User: The target is the putative Se/S carrier protein-like domain-containing protein from Halanaerobiales.

Its sequence: MFEEEYKLIVFDSTHHSLTAEDILKDAGYKIMMVPVLPEISADCGIAIKLEKQVKTTKLLGKLNKKGIELAGLYQVLVEKKEKKIKRLD

The starting nanobody, numbered sequentially rather than by an antibody scheme: QLQLVESGGGLVQAGGSMRLSCAASRNIIGNIMGWHRQAPGKQRELVAKIFEAYSRYADSVKGRFTISRDNTKNTVYLQMNSLKVEDTAVYYCAARVLGTPDIYWGQGTQVTVSS

The two are predicted to dock like this:
């Protein structure tokens, strides 16, 4: 059993991250703005953290309709300070 | 704890300008800073937000309002130009630390735009 499991949306720019935040909050999603994990990108940036149960198909559709390009969608599993990162898209 | 104190509100004629300030009690680097407003009988709404050099605005204020920050003073500003009566509201400064669910709010400052 993992101590924590969540989904992470990584964007191609900070501007897109801030825009996506507005879109997703307006649509009623529970989100958290977090730093991009260094294991995913060496550059500093903002990603969006989602709870593991959040269904992403419609969410990603809303972002795509607004021209928001993702760098990736990831599953993150945390156990004993270890992170296992799996790209979902 | 992060404390936020707004200042600069008051009474202004329509078409006028006003600058709000939000002083933070500690370093604001790594935070998403923002201004929200709440008019009587309405829900609090985002006006503008900023992270580093990147900013976003509500459609109703685009082209009229500018958010900016001075990290050396731990201060965020909202320059409001071409003010309209519908801009009348209590304006709140907000701060979000990346990686936390918490939002820190100031006490708010009243902006009243008279015709």
């Amino acid at each position: 059993m993992f101590e924590e499991e969540y989904k992470l949306i990584v964007f191609d720019s900070t501007h897109h991250s801030l825009t996506a935040e507005d879109i997703l909050k307006d649509a009623g999603y529970k989100i958290m703005m977090v730093p991009v994990l260094p294991e995913i990108s060496a550059d500093c940036g903002i990603a969006i953290k989602l709870e593991k149960q959040v269904k992403t198909t419609k969410l990603l559709g809303k972002l795509n309709k607004k021209g928001i390009e993702l760098a990736g969608l990831y599953q993150v599993l945390v156990e004993k300070k270890e992170k296992k990162i799996k790209r979902l898209d | 704890q992060l404390q936020l104190v707004e200042s600069g509100g008051g009474l202004v004629q329509a078409g006028g300008s006003m600058r709000l300030s939000c002083a933070a009690s500690r370093n604001i680097i790594g935070n998403i800073m923002g201004w929200h407003r709440q008019a009587p009988g309405k829900q609090r709404e985002l006006v503008a937000k900023i992270f580093e050099a990147y900013s976003r605005y509500a459609d109703s204020v685009k082209g009229r309002f500018t958010i900016s920050r001075d990290n050396t003073k731990n201060t965020v500003y909202l320059q409001m130009n071409s003010l309209k009566v519908e801009d009348t509201a209590v304006y709140y400064c907000a701060a979000r630390v990346l990686g936390t669910p918490d939002i820190y709010w100031g006490q708010g400052t009243q902006v009243t735009v008279s015709s």

Expert: All structures and binding outcomes here are computed predictions, and none has been measured.

User: With Y54V/P101W, would the binder hold the target more firmly?

Expert: Yes, it is predicted to, and this mutant becomes the current lead. In CDR2, Val54 rests against the target's Thr14 and His15, as tyrosine did. In CDR3, Pro101 reached only target Met32, whereas the broad Trp101 ring also covers Lys30 and Ile31. That extra coverage may help, but either swap could be responsible.

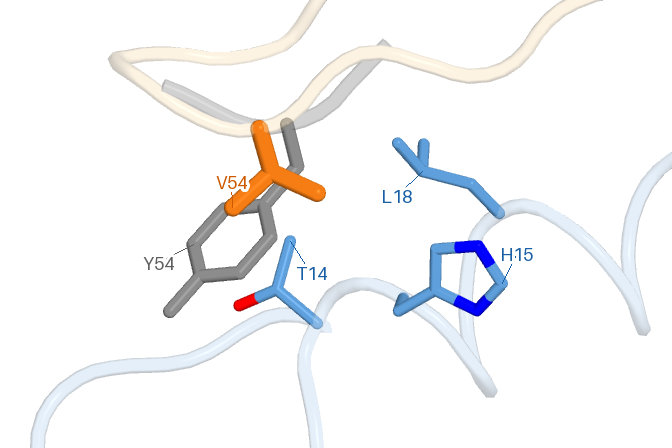
Y54V beside target Thr14, His15 and Leu18, with the old side chain gray, the new one orange and target residues blue. Throughout, dashed lines are the polar contacts of just the one model drawn; the description keeps to bonds found in a majority of the models.

User: How does G99I/T100Y compare with the current lead?

Expert: It probably underperforms. Ile99 keeps glycine's backbone hydrogen bond to target Met33, and Tyr100, like threonine, only grazes the target. The contacts don't explain the drop, though branched isoleucine may restrict a loop shape that glycine allows.

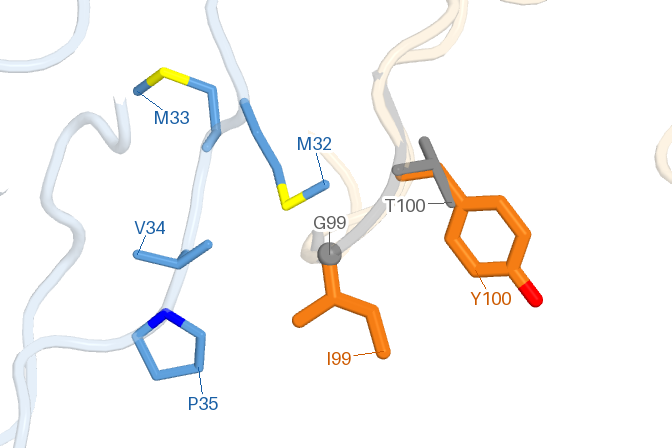
G99I/T100Y with target Met32, Met33, Val34 and Pro35.

User: Does K49Y/R56N improve, impair or maintain binding?

Expert: It is predicted to impair binding severely. In the lead, binder Lys49 forms salt bridges with target Glu21 and Asp22 and a hydrogen bond to the Leu18 backbone. Binder Arg56 also pairs with Asp22 and hydrogen-bonds to Thr19. The mutant cannot be placed reliably, so its contacts are unknown, but losing two positive charges opposite an acidic patch is a plausible cause.

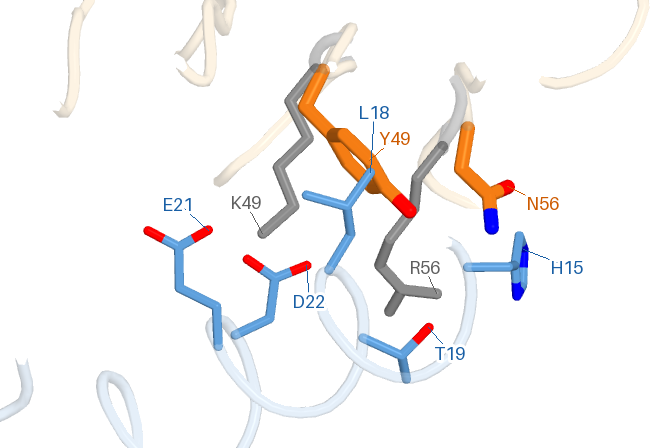
K49Y/R56N laid onto the earlier design's pose, with target Leu18, Thr19, Glu21 and Asp22.

User: Would V54H give a firmer hold?

Expert: No, the predicted hold is about the same. Valine touches target Thr14 and His15, while histidine keeps only Thr14, suggesting that the His15 contact contributes little.

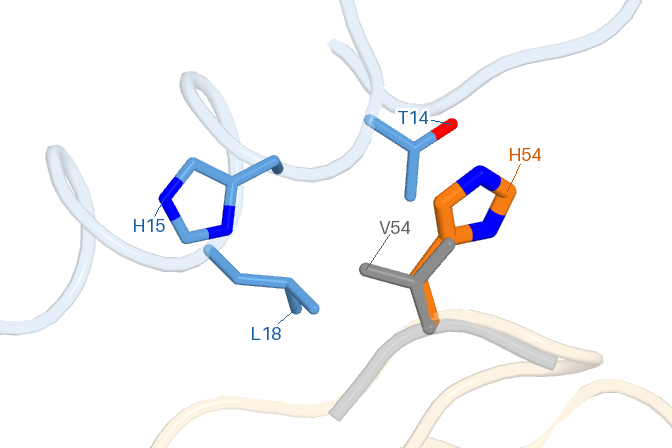
V54H near target Thr14, His15 and Leu18.

User: How does V54L measure up against the lead?

Expert: It probably matches it. Leucine also keeps target Thr14 and gives up His15, and elsewhere binder Leu98 loses touch with target Ile46. A longer hydrophobic side chain seems to add nothing, so Val54 stays.

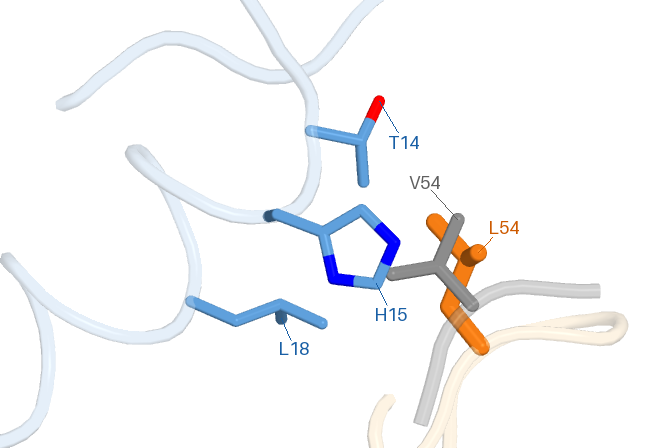
V54L near target Thr14, His15 and Leu18.

User: What is the likely effect of S55N?

Expert: Binding is expected to be maintained. Serine and asparagine both merely brush target His15, so this exchange of small polar residues in CDR2 has little to disturb.

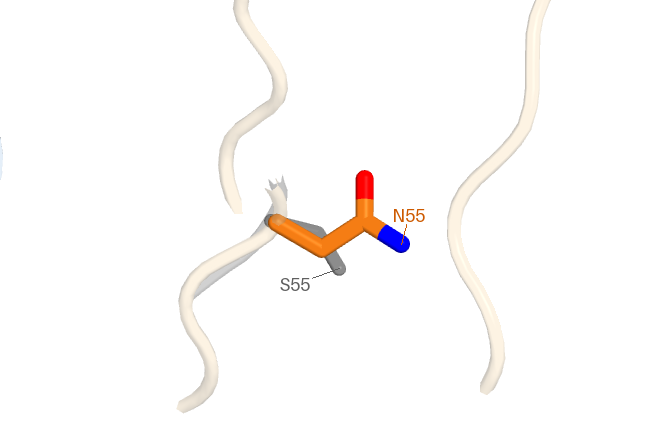
S55N, with no target residue close enough to be drawn.

User: Would the binder grip more tightly with R56L/R96P?

Expert: No, the modelled grip is weaker. Leu56 lies against target His15, Leu18 and Thr19, but cannot reproduce arginine's hydrogen bond to Thr19 or salt bridge to Asp22. In CDR3, Arg96 paired with target Glu21 and touched Met33, while proline makes no lasting contact. Either loss could matter.

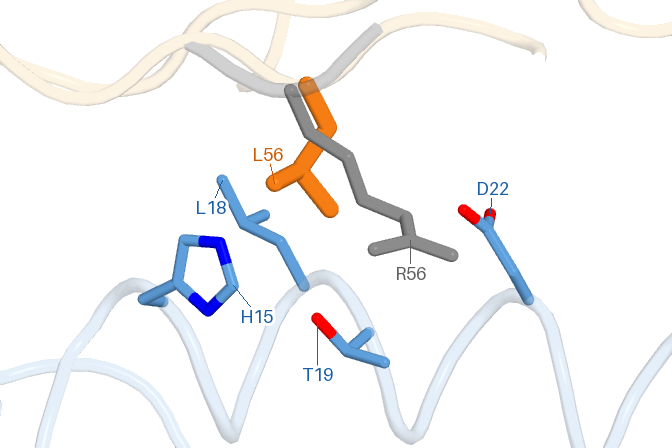
R56L with target His15, Leu18, Thr19 and Asp22.

User: Evaluate V54Y/W101G against the current lead.

Expert: It probably falls short. Tyr54 keeps target Thr14 but not His15, and Gly101 hardly reaches Met32, where tryptophan covered target Lys30, Ile31 and Met32. Lost packing or a floppier loop might contribute, though the two swaps aren't separated here.

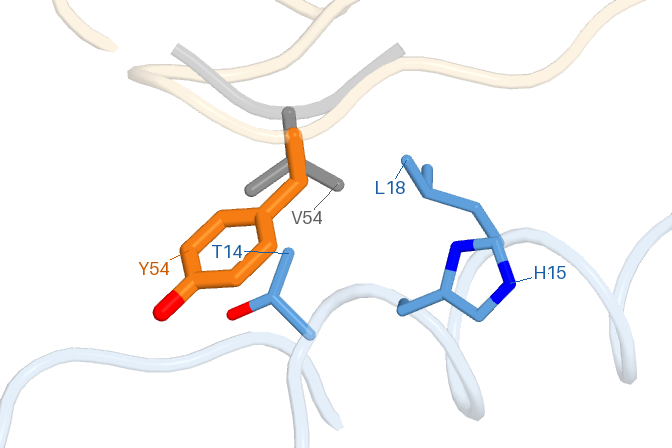
V54Y with target Thr14, His15 and Leu18.

User: Does W101S alone help, hurt or preserve binding?

Expert: It is predicted to preserve it. Serine gives up the same packing on target Lys30, Ile31 and Met32, leaving only a glancing contact with Met32. The large ring therefore appears dispensable, and its loss alone is unlikely to explain the previous mutant. The lead keeps Trp101.

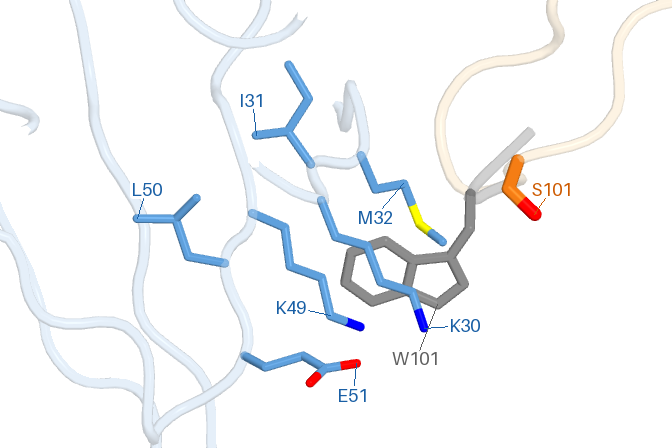
W101S with the target's Lys30, Ile31, Met32, Lys49, Leu50 and Glu51.

User: Would T100R/W101P make the binder hold on more firmly?

Expert: No, about as firmly as before, by prediction. Arg100 stays peripheral like threonine, Pro101 retains only target Met32, and binder Phe51 loses its contact with target Leu18. Again, less coverage at position 101 seems tolerable.

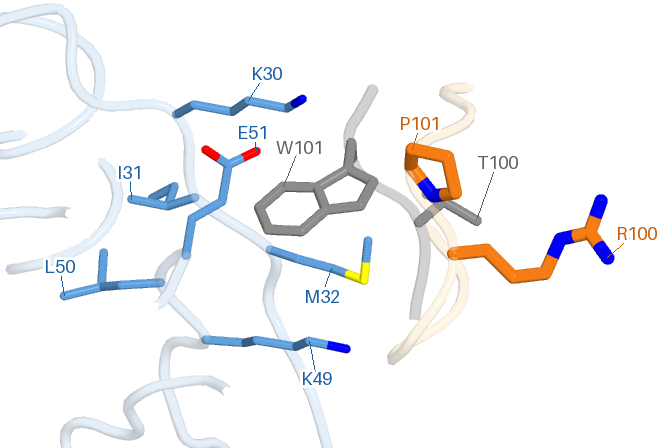
T100R/W101P near target Lys30, Ile31 and Met32.

User: How does K49I/G99Y fare against the lead?

Expert: It probably does far worse, and no dependable bound arrangement emerges. Isoleucine cannot supply binder Lys49's salt bridges to target Glu21 and Asp22, and tyrosine adds bulk where Gly99 meets the backbone of target Met33. Both positions also changed in earlier unfavorable pairs, so neither can take sole blame.

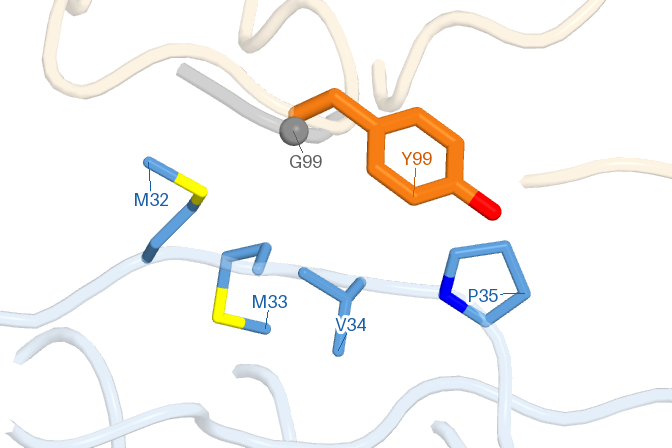
G99Y beside target Met32, Met33, Val34 and Pro35.

User: Estimate what F51S/R56Y does to binding.

Expert: It is expected to impair it. In CDR2, Phe51 sits against target Thr14, Leu18 and Ile46, a largely hydrophobic patch that serine scarcely reaches. Tyr56 touches target His15 and Thr19 without arginine's polar bonds. Binder Lys49 also loses its bridge to target Asp22, and binder Leu98 leaves target Pro35 and Ile46, suggesting a wider loosening.

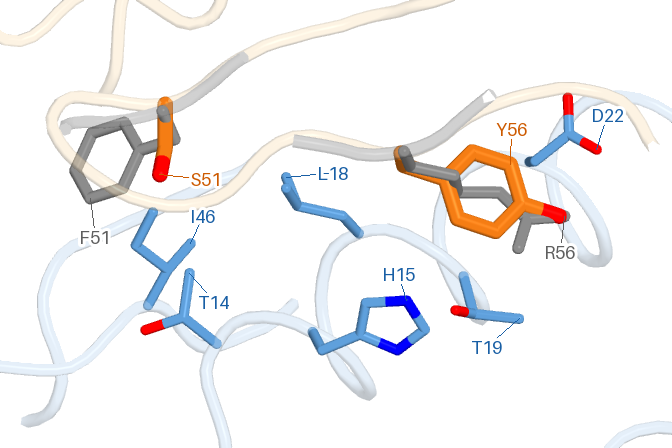
F51S/R56Y with target Thr14, His15, Leu18, Thr19, Asp22 and Ile46.

User: Would K49N/V54H strengthen the hold?

Expert: No, the predicted hold weakens. Short, neutral Asn49 only skims target Leu18 and Glu21, without lysine's salt bridges, while His54 keeps just Thr14. New contacts elsewhere, including a hydrogen bond from binder His36 to target Lys25, do not make up the difference. Since V54H alone changes little, losing the lysine is the likely cause.

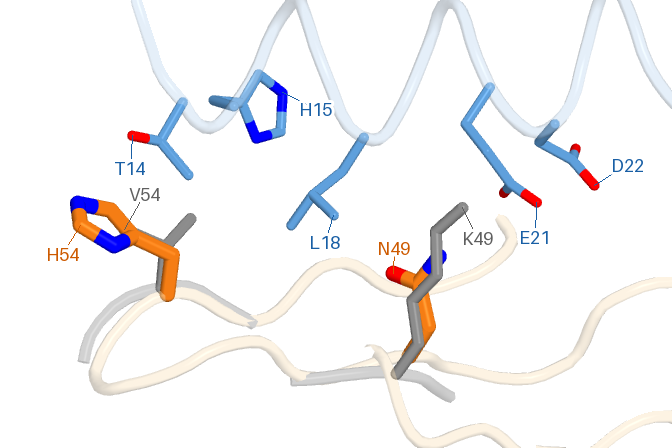
K49N/V54H with target Thr14, His15, Leu18, Glu21 and Asp22.

User: How does T100W compare with the current lead?

Expert: It probably outperforms it, and becomes the new lead. Threonine grazed target Met32 and Met33, and tryptophan grazes only Met32, so its own contacts don't explain the gain. An indirect effect on CDR3 is possible, as neighboring Trp101 now also reaches the target's Lys49, Leu50 and Glu51.

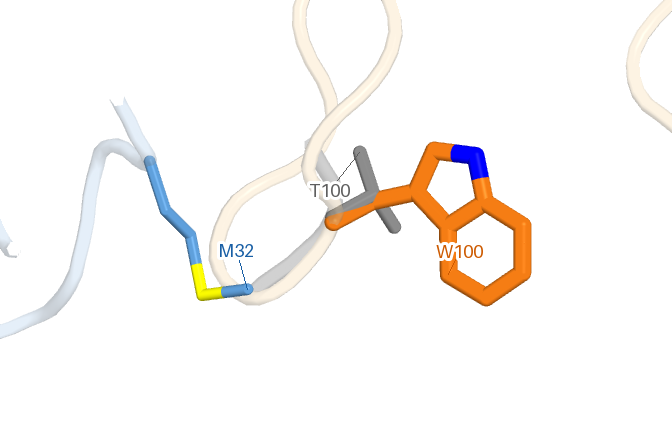
T100W beside target Met32.

User: Is binding improved, impaired or maintained by K49R/W101M?

Expert: It is predicted to be greatly impaired, with no trustworthy pose to inspect. Methionine replaces Trp101's broad packing, but that position tolerates even serine in the previous lead, so suspicion falls on binder position 49. Arginine keeps the charge, yet its larger, flat tip may not fit where lysine meets target Leu18, Glu21 and Asp22.

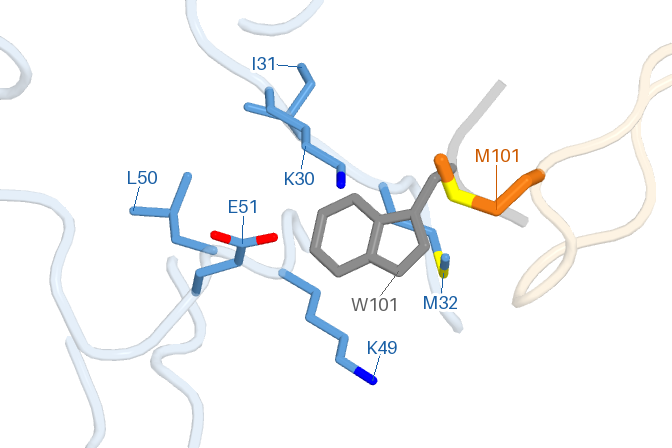
W101M with the target's Lys30, Ile31, Met32, Lys49, Leu50 and Glu51.

User: With V54Y/I103Q, would the binder attach more firmly?

Expert: No, its computed hold is much the same. Val54 touches target Thr14, His15 and Leu18 in this lead, and tyrosine keeps only Thr14. In CDR3, Gln103 retains isoleucine's contact with target Lys25 and adds a hydrogen bond, but binder Arg96 now lies near that same positive lysine. These effects may cancel.

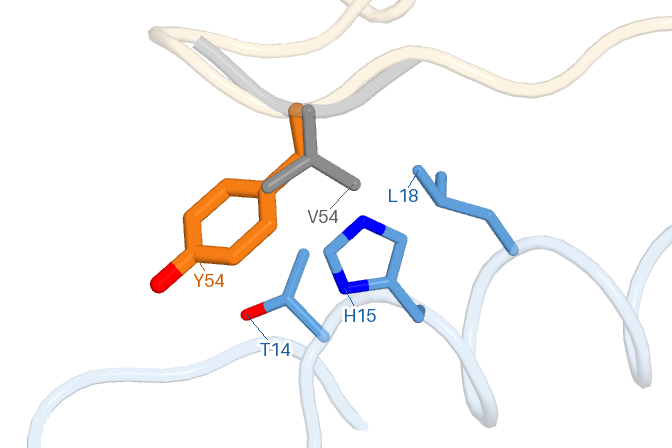
V54Y near target Thr14, His15 and Leu18.

User: Evaluate R96E/V97P against the lead.

Expert: It probably does better, and is carried forward as the current lead. Arg96 paired with target Glu21 and hydrogen-bonded to the Ile31 backbone. Glu96 instead forms a salt bridge with target Lys25, despite lying near the negative Glu21. Pro97, like valine, hardly meets target Met33, but may stiffen the loop, and binder Leu98 gains contact with target Val34. The benefit could come from either swap.

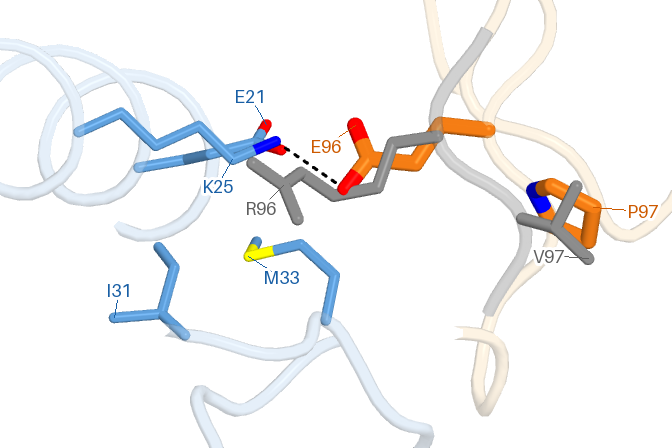
R96E/V97P with target Glu21, Lys25, Ile31 and Met33.

User: What would R56Y/W101F do to binding?

Expert: It is expected to maintain it, so the lead is unchanged. Tyr56 lies along target Leu18, Thr19 and Asp22 as arginine did, with a hydrogen bond to Asp22 replacing the salt bridge and the Thr19 bond. Binder Lys49 loses its Asp22 bridge, and Phe101 keeps target Lys30 and Met32 but not Ile31. Charge at position 56 thus seems optional here, hinting that F51S hurt the earlier Tyr56 mutant.

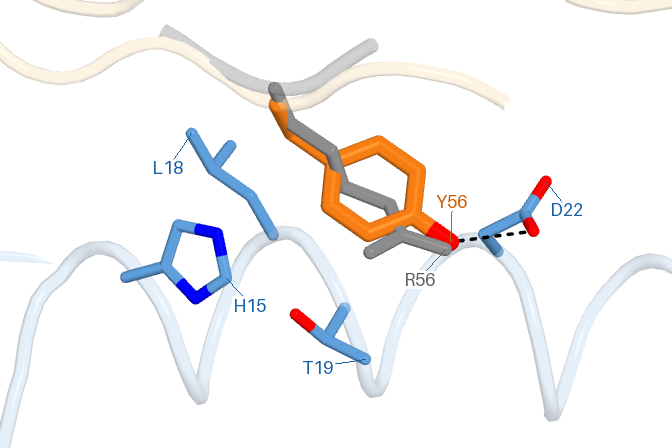
R56Y with target His15, Leu18, Thr19 and Asp22.

User: Which design comes out best overall?

Expert: The one carrying Y54V/R96E/V97P/T100W/P101W, which is predicted to bind far better than the starting nanobody and has a confidently modelled interface.

Its sequence: QLQLVESGGGLVQAGGSMRLSCAASRNIIGNIMGWHRQAPGKQRELVAKIFEAVSRYADSVKGRFTISRDNTKNTVYLQMNSLKVEDTAVYYCAAEPLGWWDIYWGQGTQVTVSS

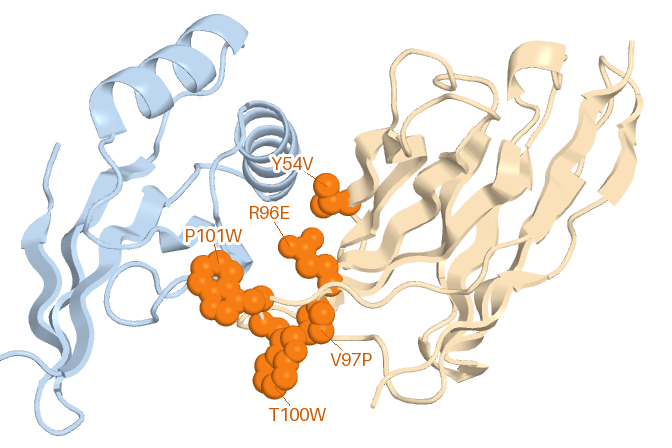
The whole final complex, with the target pale blue, the binder pale orange and side chains that differ from the start as orange spheres.

User: What does this target want from a binder?

Expert: Along the target's helix, the predictions favor lysine at binder position 49, facing Glu21 and Asp22. Every mutant replacing it fares worse, even with arginine, although each carries a second swap. Binder position 56 appears to suit a long side chain that can bond to Asp22, such as arginine or tyrosine. Hydrophobic Ile32 and Phe51 on the binder together cover target Leu18, Met33 and Ile46.

Along the target's strands, the favored design sets Leu98 against Met33, Val34, Pro35 and Ile46, with Gly99 bonding backbone to backbone with Met33. The predictions also favor Trp100 and the Glu96/Pro97 pair, whose acid meets target Lys25. Val54 and Trp101 help as a pair, yet each position accepts alternatives.

The predictions argue against replacing binder Lys49 and, less certainly because the evidence comes from paired swaps, against shrinking Phe51, adding bulk at Gly99, putting glycine at 101 or leaving position 56 unable to bond to target Asp22.